# Mutating a minibinder against a DUF1871 domain

The chemical problem at this site is that much of it is loop, where backbone carbonyls and amides need polar partners right beside hydrophobic side chains and acidic groups. Burying a polar group without replacing its water costs energy, so a binder has to match this mixed surface closely. The target is a DUF1871 domain-containing protein from Planctomycetaceae, possibly just one domain of it, and the binder has 70 residues.

Target: MKLNIENRKYEFVLRSLHERWDPIGIYSEDAPYDEYARYASGVIKLLELGSQVNEIYDYLFSVETLSIGLKGDPKRTLEFAEWIKDSYSDEFK

Starting binder: SSEEEARRLYERGYERAVPETQKFLKENFERLMRLYRSGIRLKGGFKPKGPPNPHRERFLSRLYRILFRQ

A model of the two together, with the target as the first chain:
Amino acid sequence: MKLNIENRKYEFVLRSLHERWDPIGIYSEDAPYDEYARYASGVIKLLELGSQVNEIYDYLFSVETLSIGLKGDPKRTLEFAEWIKDSYSDEFK
Amino acid sequence: SSEEEARRLYERGYERAVPETQKFLKENFERLMRLYRSGIRLKGGFKPKGPPNPHRERFLSRLYRILFRQ
């Protein structure tokens, strides 16, 4: 299906940020995907540019520490950056 | 209970936050709990006091909705 690849990419990254990263710890099965929505486009841009894992990590770590106000979790955020780079490539070749 | 659920979420968010955010969350959660114990339901939801930040506001709104779930 090719109705709108950009929407599929957005929805994939949006869901991933909530379901697999969730630095605040607010995700639940019925929760709306609104907490991290504003960062999805930045992640997609980095992925589309072929950015390295550490570049994706640096962006996300800055989000959780500077934008959200958390201490930050380098291990979780690095693991997520690795996962999303591989998974996005697999999902959208 | 709703109070237990809200407190668990509050404590998780508090633990992960930097000290400035911890102070914000604590003060506003205390205000929220006073409303809850008083049975006061706010039109338009809970508005935290302090510097604006959409994550902090949304987090407190989530706690409010848990406490006042019908």
């Amino acid at each position: 299906m090719k109705l709108n690849i950009e929407n599929r990419k957005y929805e994939f990254v949006l869901r991933s940020l909530h379901e697999r990263w969730d630095p605040i710890g607010i995700y639940s099965e019925d929760a709306p995907y609104d907490e991290y929505a504003r960062y999805a486009s930045g992640v997609i841009k980095l992925l589309e540019l072929g950015s390295q894992v550490n570049e994706i990590y640096d962006y996300l770590f800055s989000v959780e520490t500077l934008s959200i106000g958390l201490k930050g979790d380098p291990k979780r955020t690095l693991e997520f950056a690795e996962w999303i780079k591989d998974s996005y490539s697999d999902e959208f070749k | 209970s709703s109070e237990e659920e809200a407190r668990r979420l509050y404590e998780r968010g508090y633990e992960r936050a930097v000290p400035e955010t911890q102070k914000f969350l604590k003060e506003n959660f205390e205000r929220l709990m006073r409303l809850y114990r008083s049975g006061i339901r706010l039109k338009g939801g809970f508005k935290p006091k302090g510097p604006p930040n959409p994550h902090r506001e949304r987090f407190l709104s989530r706690l409010y909705r848990i406490l006042f779930r019908q």

Nothing here is measured in a lab: all structures and outcomes are computed. Each mutant is built on the best design so far and compared with it.

## R62F

R62F is predicted to be very unfavorable for binding. In the binder's third helix, R62 lies against target I26 and forms salt bridges with target D34 and E35. Phenylalanine offers hydrophobic surface but no charge, a likely reason why the mutant has no reliably modelled complex. The starting design stays.

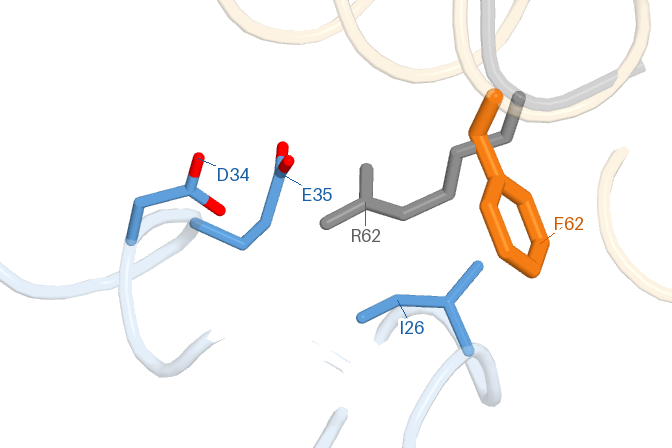
R62F, with the old side chain in gray, the new one in orange and target I26, D34 and E35 in blue. The close-ups each come from a single predicted structure, whose polar contacts are dashed; the discussion ignores those that don't recur across predictions.

## R16K and R62G

Given R16K and R62G, predicted binding drops sharply. Binder R16, in the first helix, hydrogen-bonds to the backbone of target P23 and rests on I24. Lysine keeps the charge but has fewer hydrogen-bond donors, while glycine removes the side chain at 62 entirely. No dependable pose emerges, and either mutation could be responsible. Neither is kept.

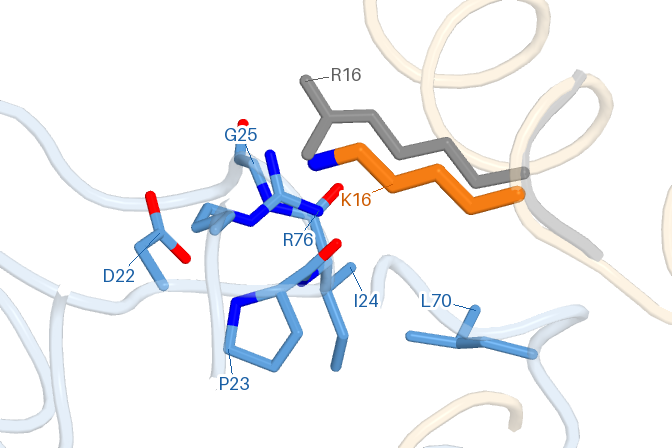
R16K laid onto the earlier design's pose, with target D22 to G25, L70 and R76.

## E15I and F59L

Under E15I and F59L, computed affinity moves far downward. Binder E15 uses its backbone to hydrogen-bond with target K71, which isoleucine could in principle also do. F59, in the third helix, covers target I24 and I26, and leucine may fill that space less well. The mutant's placement is too uncertain to read contacts from, and the pair is discarded.

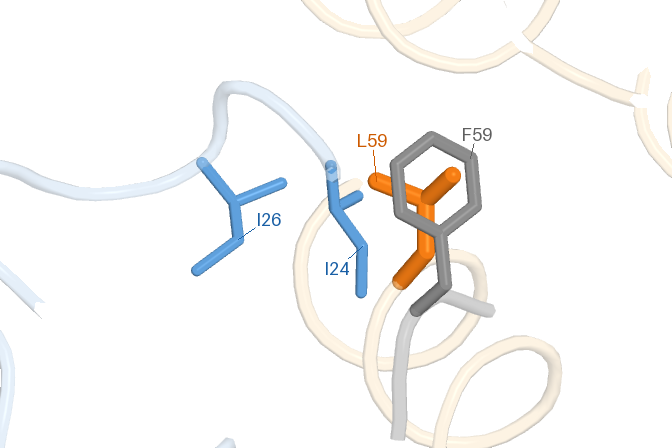
F59L beside target I24 and I26.

## L9Q and R16V

L9Q with R16V is strongly unfavorable for modelled binding. Binder L9, in the first helix, only grazes target G25 and I26. Valine at 16 has neither arginine's reach nor its side-chain donors for target P23. That makes R16V the likelier suspect, though it is not isolated and the mutant finds no convincing pose. Both are dropped.

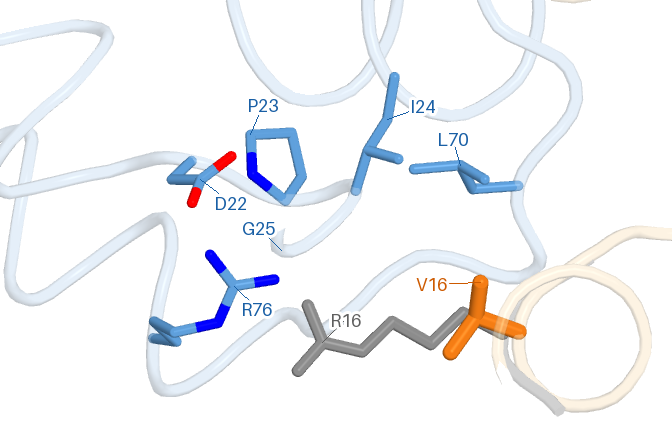
R16V near target D22 to G25, L70 and R76.

## R12H and F59H

With R12H and F59H, predicted binding drops. In the binder's first helix, R12 hydrogen-bonds to the backbone of target G25; histidine bonds to the I24 backbone instead and rests on G25. The smaller, more polar ring at 59 hardly reaches target I24 and I26. Binder R16 also loses its hold on target P23 and I24, so several losses may contribute. Neither mutation stays.

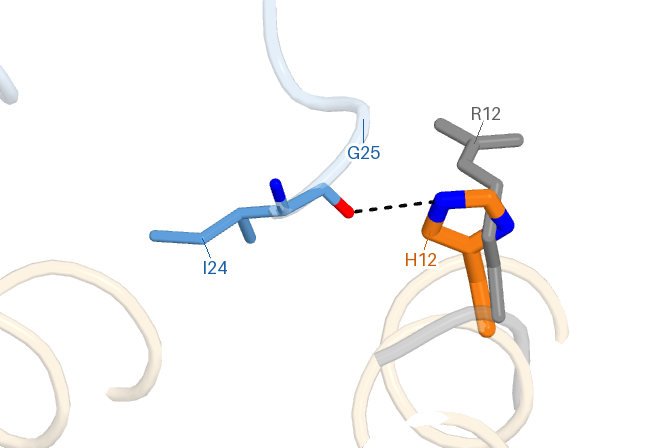
R12H beside target I24 and G25.

## V18N

Under V18N, predicted affinity moves far upward. Binder V18 sits in the loop after the first helix, making a backbone-to-backbone hydrogen bond with target G69 and lying against G69, L70 and K71. Asparagine keeps that bond and adds one from its side chain to the G69 backbone, while giving up the K71 packing. Satisfying exposed backbone is probably worth more here than valine's hydrophobic contact. This becomes the best design so far.

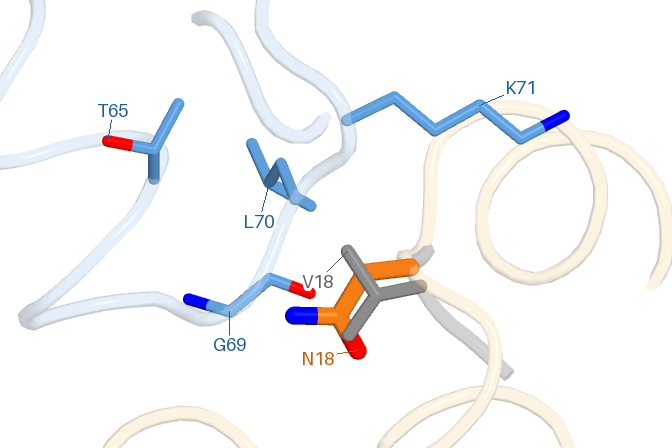
V18N with target T65, G69, L70 and K71.

## A17S and R34E

A17S with R34E is favorable for predicted binding. Binder loop residue 17 only brushes target G69, L70 and K71, whether alanine or serine. Binder residue 34, in the second helix, has no consistent target contact before or after. The contacts don't explain the gain, and neither mutation can be credited alone. Both carry forward alongside V18N in the best design so far.

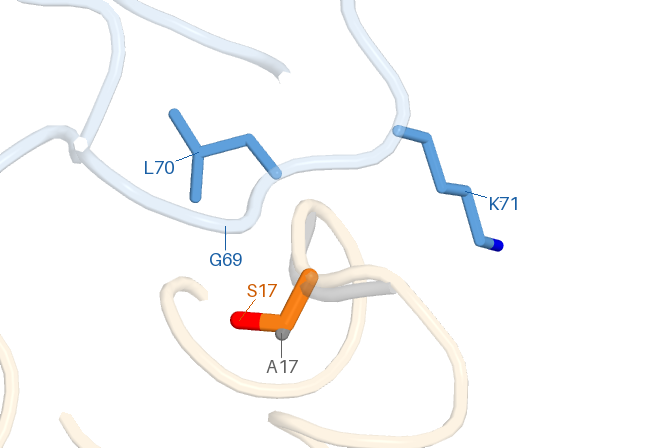
A17S next to target G69, L70 and K71.

## R62F on the updated binder

Given R62F on this background, computed binding drops, though less steeply than before. Phenylalanine keeps the packing against target I26 but loses both salt bridges, to target D34 and E35. Binder R58 picks up a bridge to D34, apparently without making up the difference. This suggests that arginine's charge matters beyond its packing, and R62 stays.

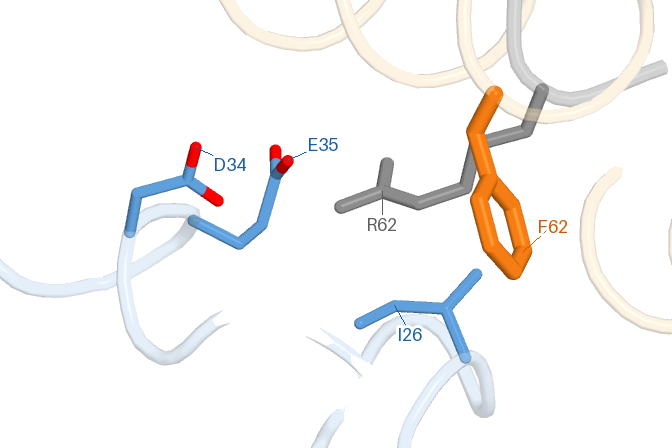
R62F with target I26, D34 and E35.

## S17V and R58Y

Under S17V and R58Y, expected affinity moves steeply downward. Binder S17 has only glancing contact with the target, whereas R58, in the third helix, lies along target E35 and forms a salt bridge with it. Tyrosine cannot supply that charge, but valine could also disturb the binder's loop. With no trustworthy pose, the cause remains open. Neither is kept.

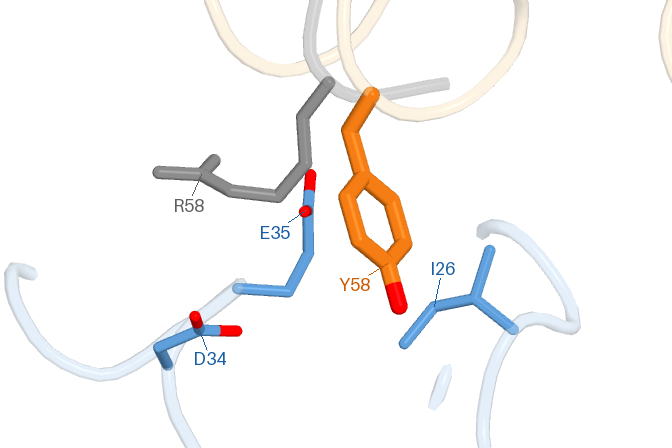
R58Y near target I26, D34 and E35.

## F59I

F59I is predicted to be highly unfavorable for binding. Isoleucine scarcely meets target I24 and I26, which phenylalanine covers. Binder R62 loses its bridge to target E35 and gains a hydrogen bond to the I26 backbone, while R58 gains a bridge to D34. Hydrophobicity alone seems insufficient without the ring's reach and breadth, so F59 stays.

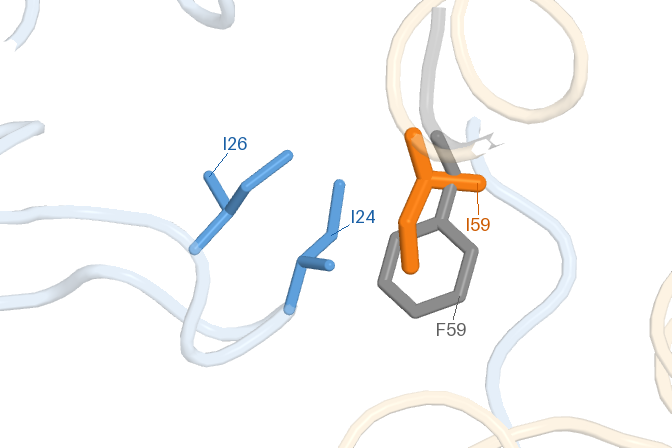
F59I beside target I24 and I26.

## F59R

With F59R, modelled binding falls a long way. Arginine makes no lasting target contact, so the packing on target I24 and I26 disappears and the binder shifts. New interactions form, including a bridge from binder R65 to target E35, but binder R12 loses its bond to target G25 and R16 its bond to D22. A charged group presumably suits the two isoleucines poorly. The mutation is dropped.

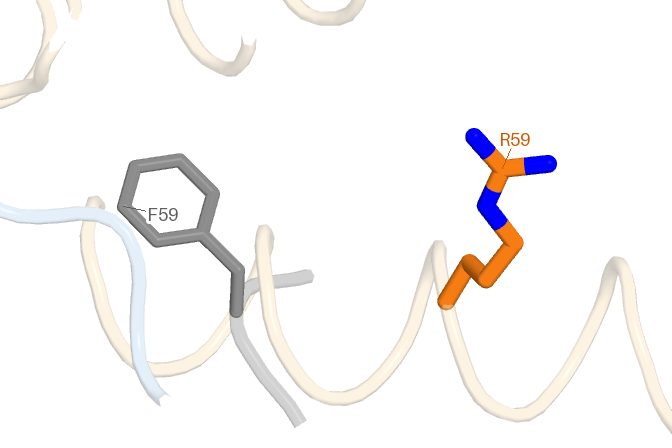
F59R, with the old binder laid onto the new pose and no target residue close enough to draw.

## R16Q and H55F

Under R16Q and H55F, predicted affinity moves sharply downward. In the best design so far, binder R16 hydrogen-bonds to the backbones of both target D22 and P23, which the shorter glutamine may not manage. H55, in the third helix, hydrogen-bonds to target E35 and Y39 and nestles against them and I68; phenylalanine's ring cannot make those bonds. No credible complex emerges, either change could be the cause, and both are discarded.

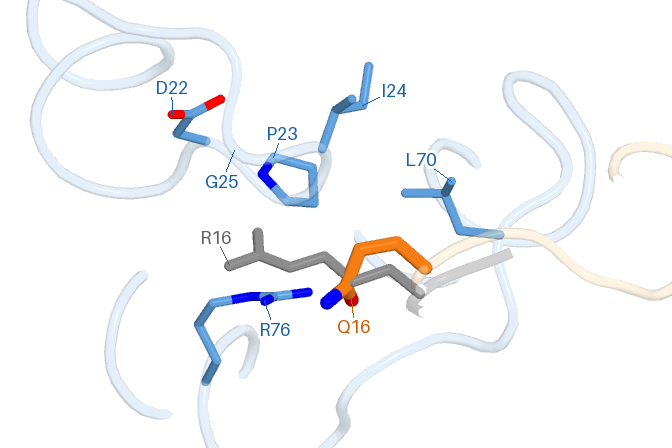
R16Q with target D22 to G25, L70 and R76.

## L9Y and R12L

L9Y with R12L is very unfavorable for computed binding. Tyrosine at binder position 9 only skims target I26. Leucine at 12 gives up both the hydrogen bond and the packing with target G25, and binder F59 loses contact with target I26. The missing donor at 12 is a plausible cause, though the bulkier tyrosine may contribute. Neither carries forward.

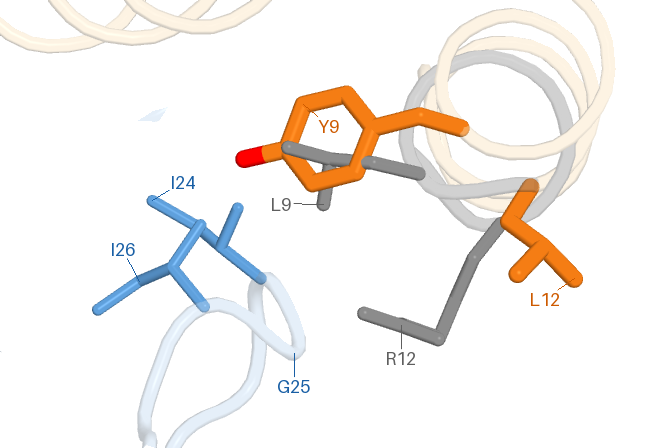
R12L and L9Y beside target I24, G25 and I26.

## T21I

Given T21I, predicted binding drops heavily. Binder T21, in the second helix, hydrogen-bonds to the backbone of target G69, whereas isoleucine merely leans on that residue. Binder N53 also loses its bond to the target S67 backbone, and R62 its bridge to E35; new packing between binder L9 and target I26 does not compensate. As at 18, G69 seems to prefer a polar partner. T21 stays.

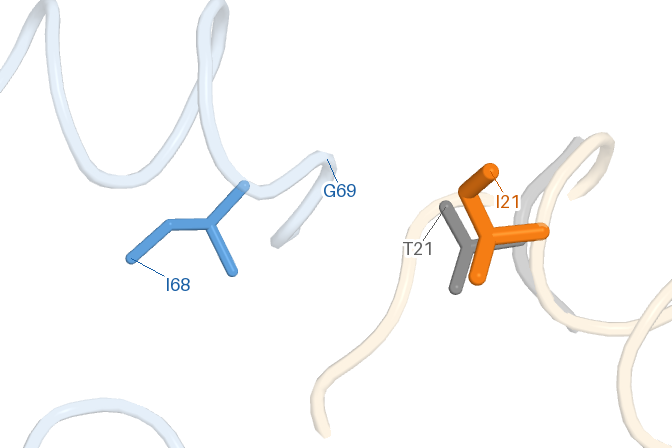
T21I next to target I68 and G69.

## R12K

Under R12K, predicted affinity essentially does not move. Lysine preserves both the packing on target G25 and the hydrogen bond to its backbone, suggesting that either long, positive donor will do. Elsewhere, binder R58 gains a bridge to target D34 and R16 loses its bond to D22. With no clear gain, the best design so far keeps R12.

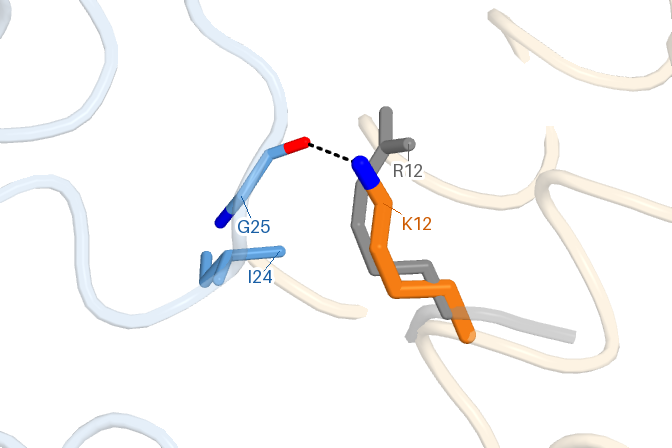
R12K beside target I24 and G25.

## R12E

R12E is unfavorable for modelled binding. Glutamate cannot donate a hydrogen bond to a backbone carbonyl, and it fails to stay in contact with the target at all. Binder R16 also trades its bonds to target D22 and P23 for one to I24. That fits a need for a long donor at 12, and the mutation is not kept.

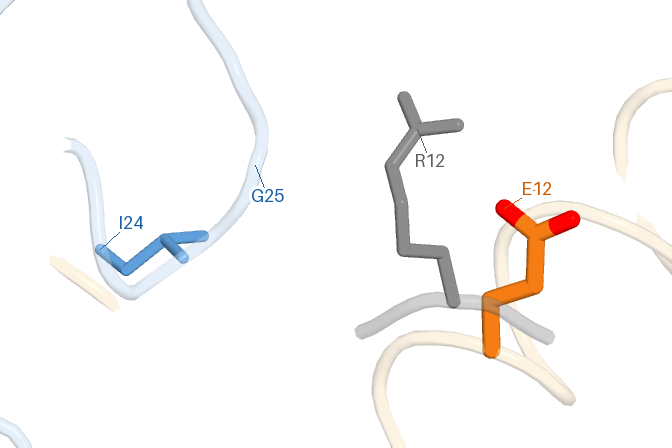
R12E near target I24 and G25.

## What this target wants from a binder

The best design overall carries A17S, V18N and R34E. It is predicted to bind far better than the start, with a confidently modelled interface.

Final binder: SSEEEARRLYERGYERSNPETQKFLKENFERLMELYRSGIRLKGGFKPKGPPNPHRERFLSRLYRILFRQ

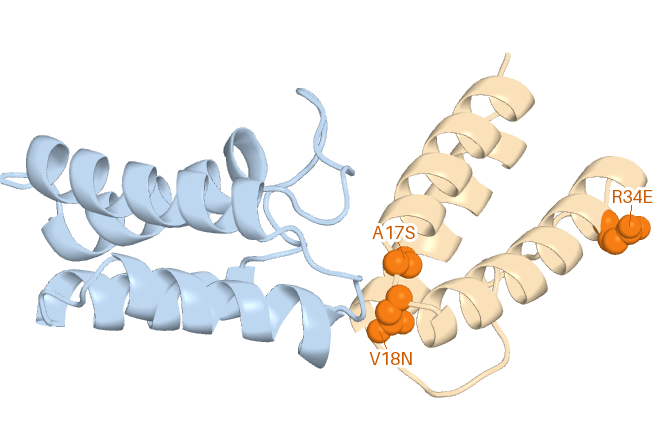
The whole final complex, with the target in pale blue, the binder in pale orange and side chains that differ from the start as orange spheres.

The predictions favor side chains that hydrogen-bond to the target's loop backbone. Binder N18 and T21 both engage target G69, and binder position 12 takes arginine or lysine to reach target G25. Binder R16 bonds to target D22 and P23 and is worth keeping despite the nearby positive charge of target R76, although it is only ever mutated alongside another position.

On the binder's third helix, the predictions favor phenylalanine at 59 over target I24 and I26, and arginine at 62 for target D34 and E35. Binder H55 and R58 also engage target E35 and look useful, with the same caveat about paired mutations.

The changes to avoid, on these predictions, are hydrophobic replacements for the polar contacts, an acid at binder position 12, and a smaller or charged side chain at 59.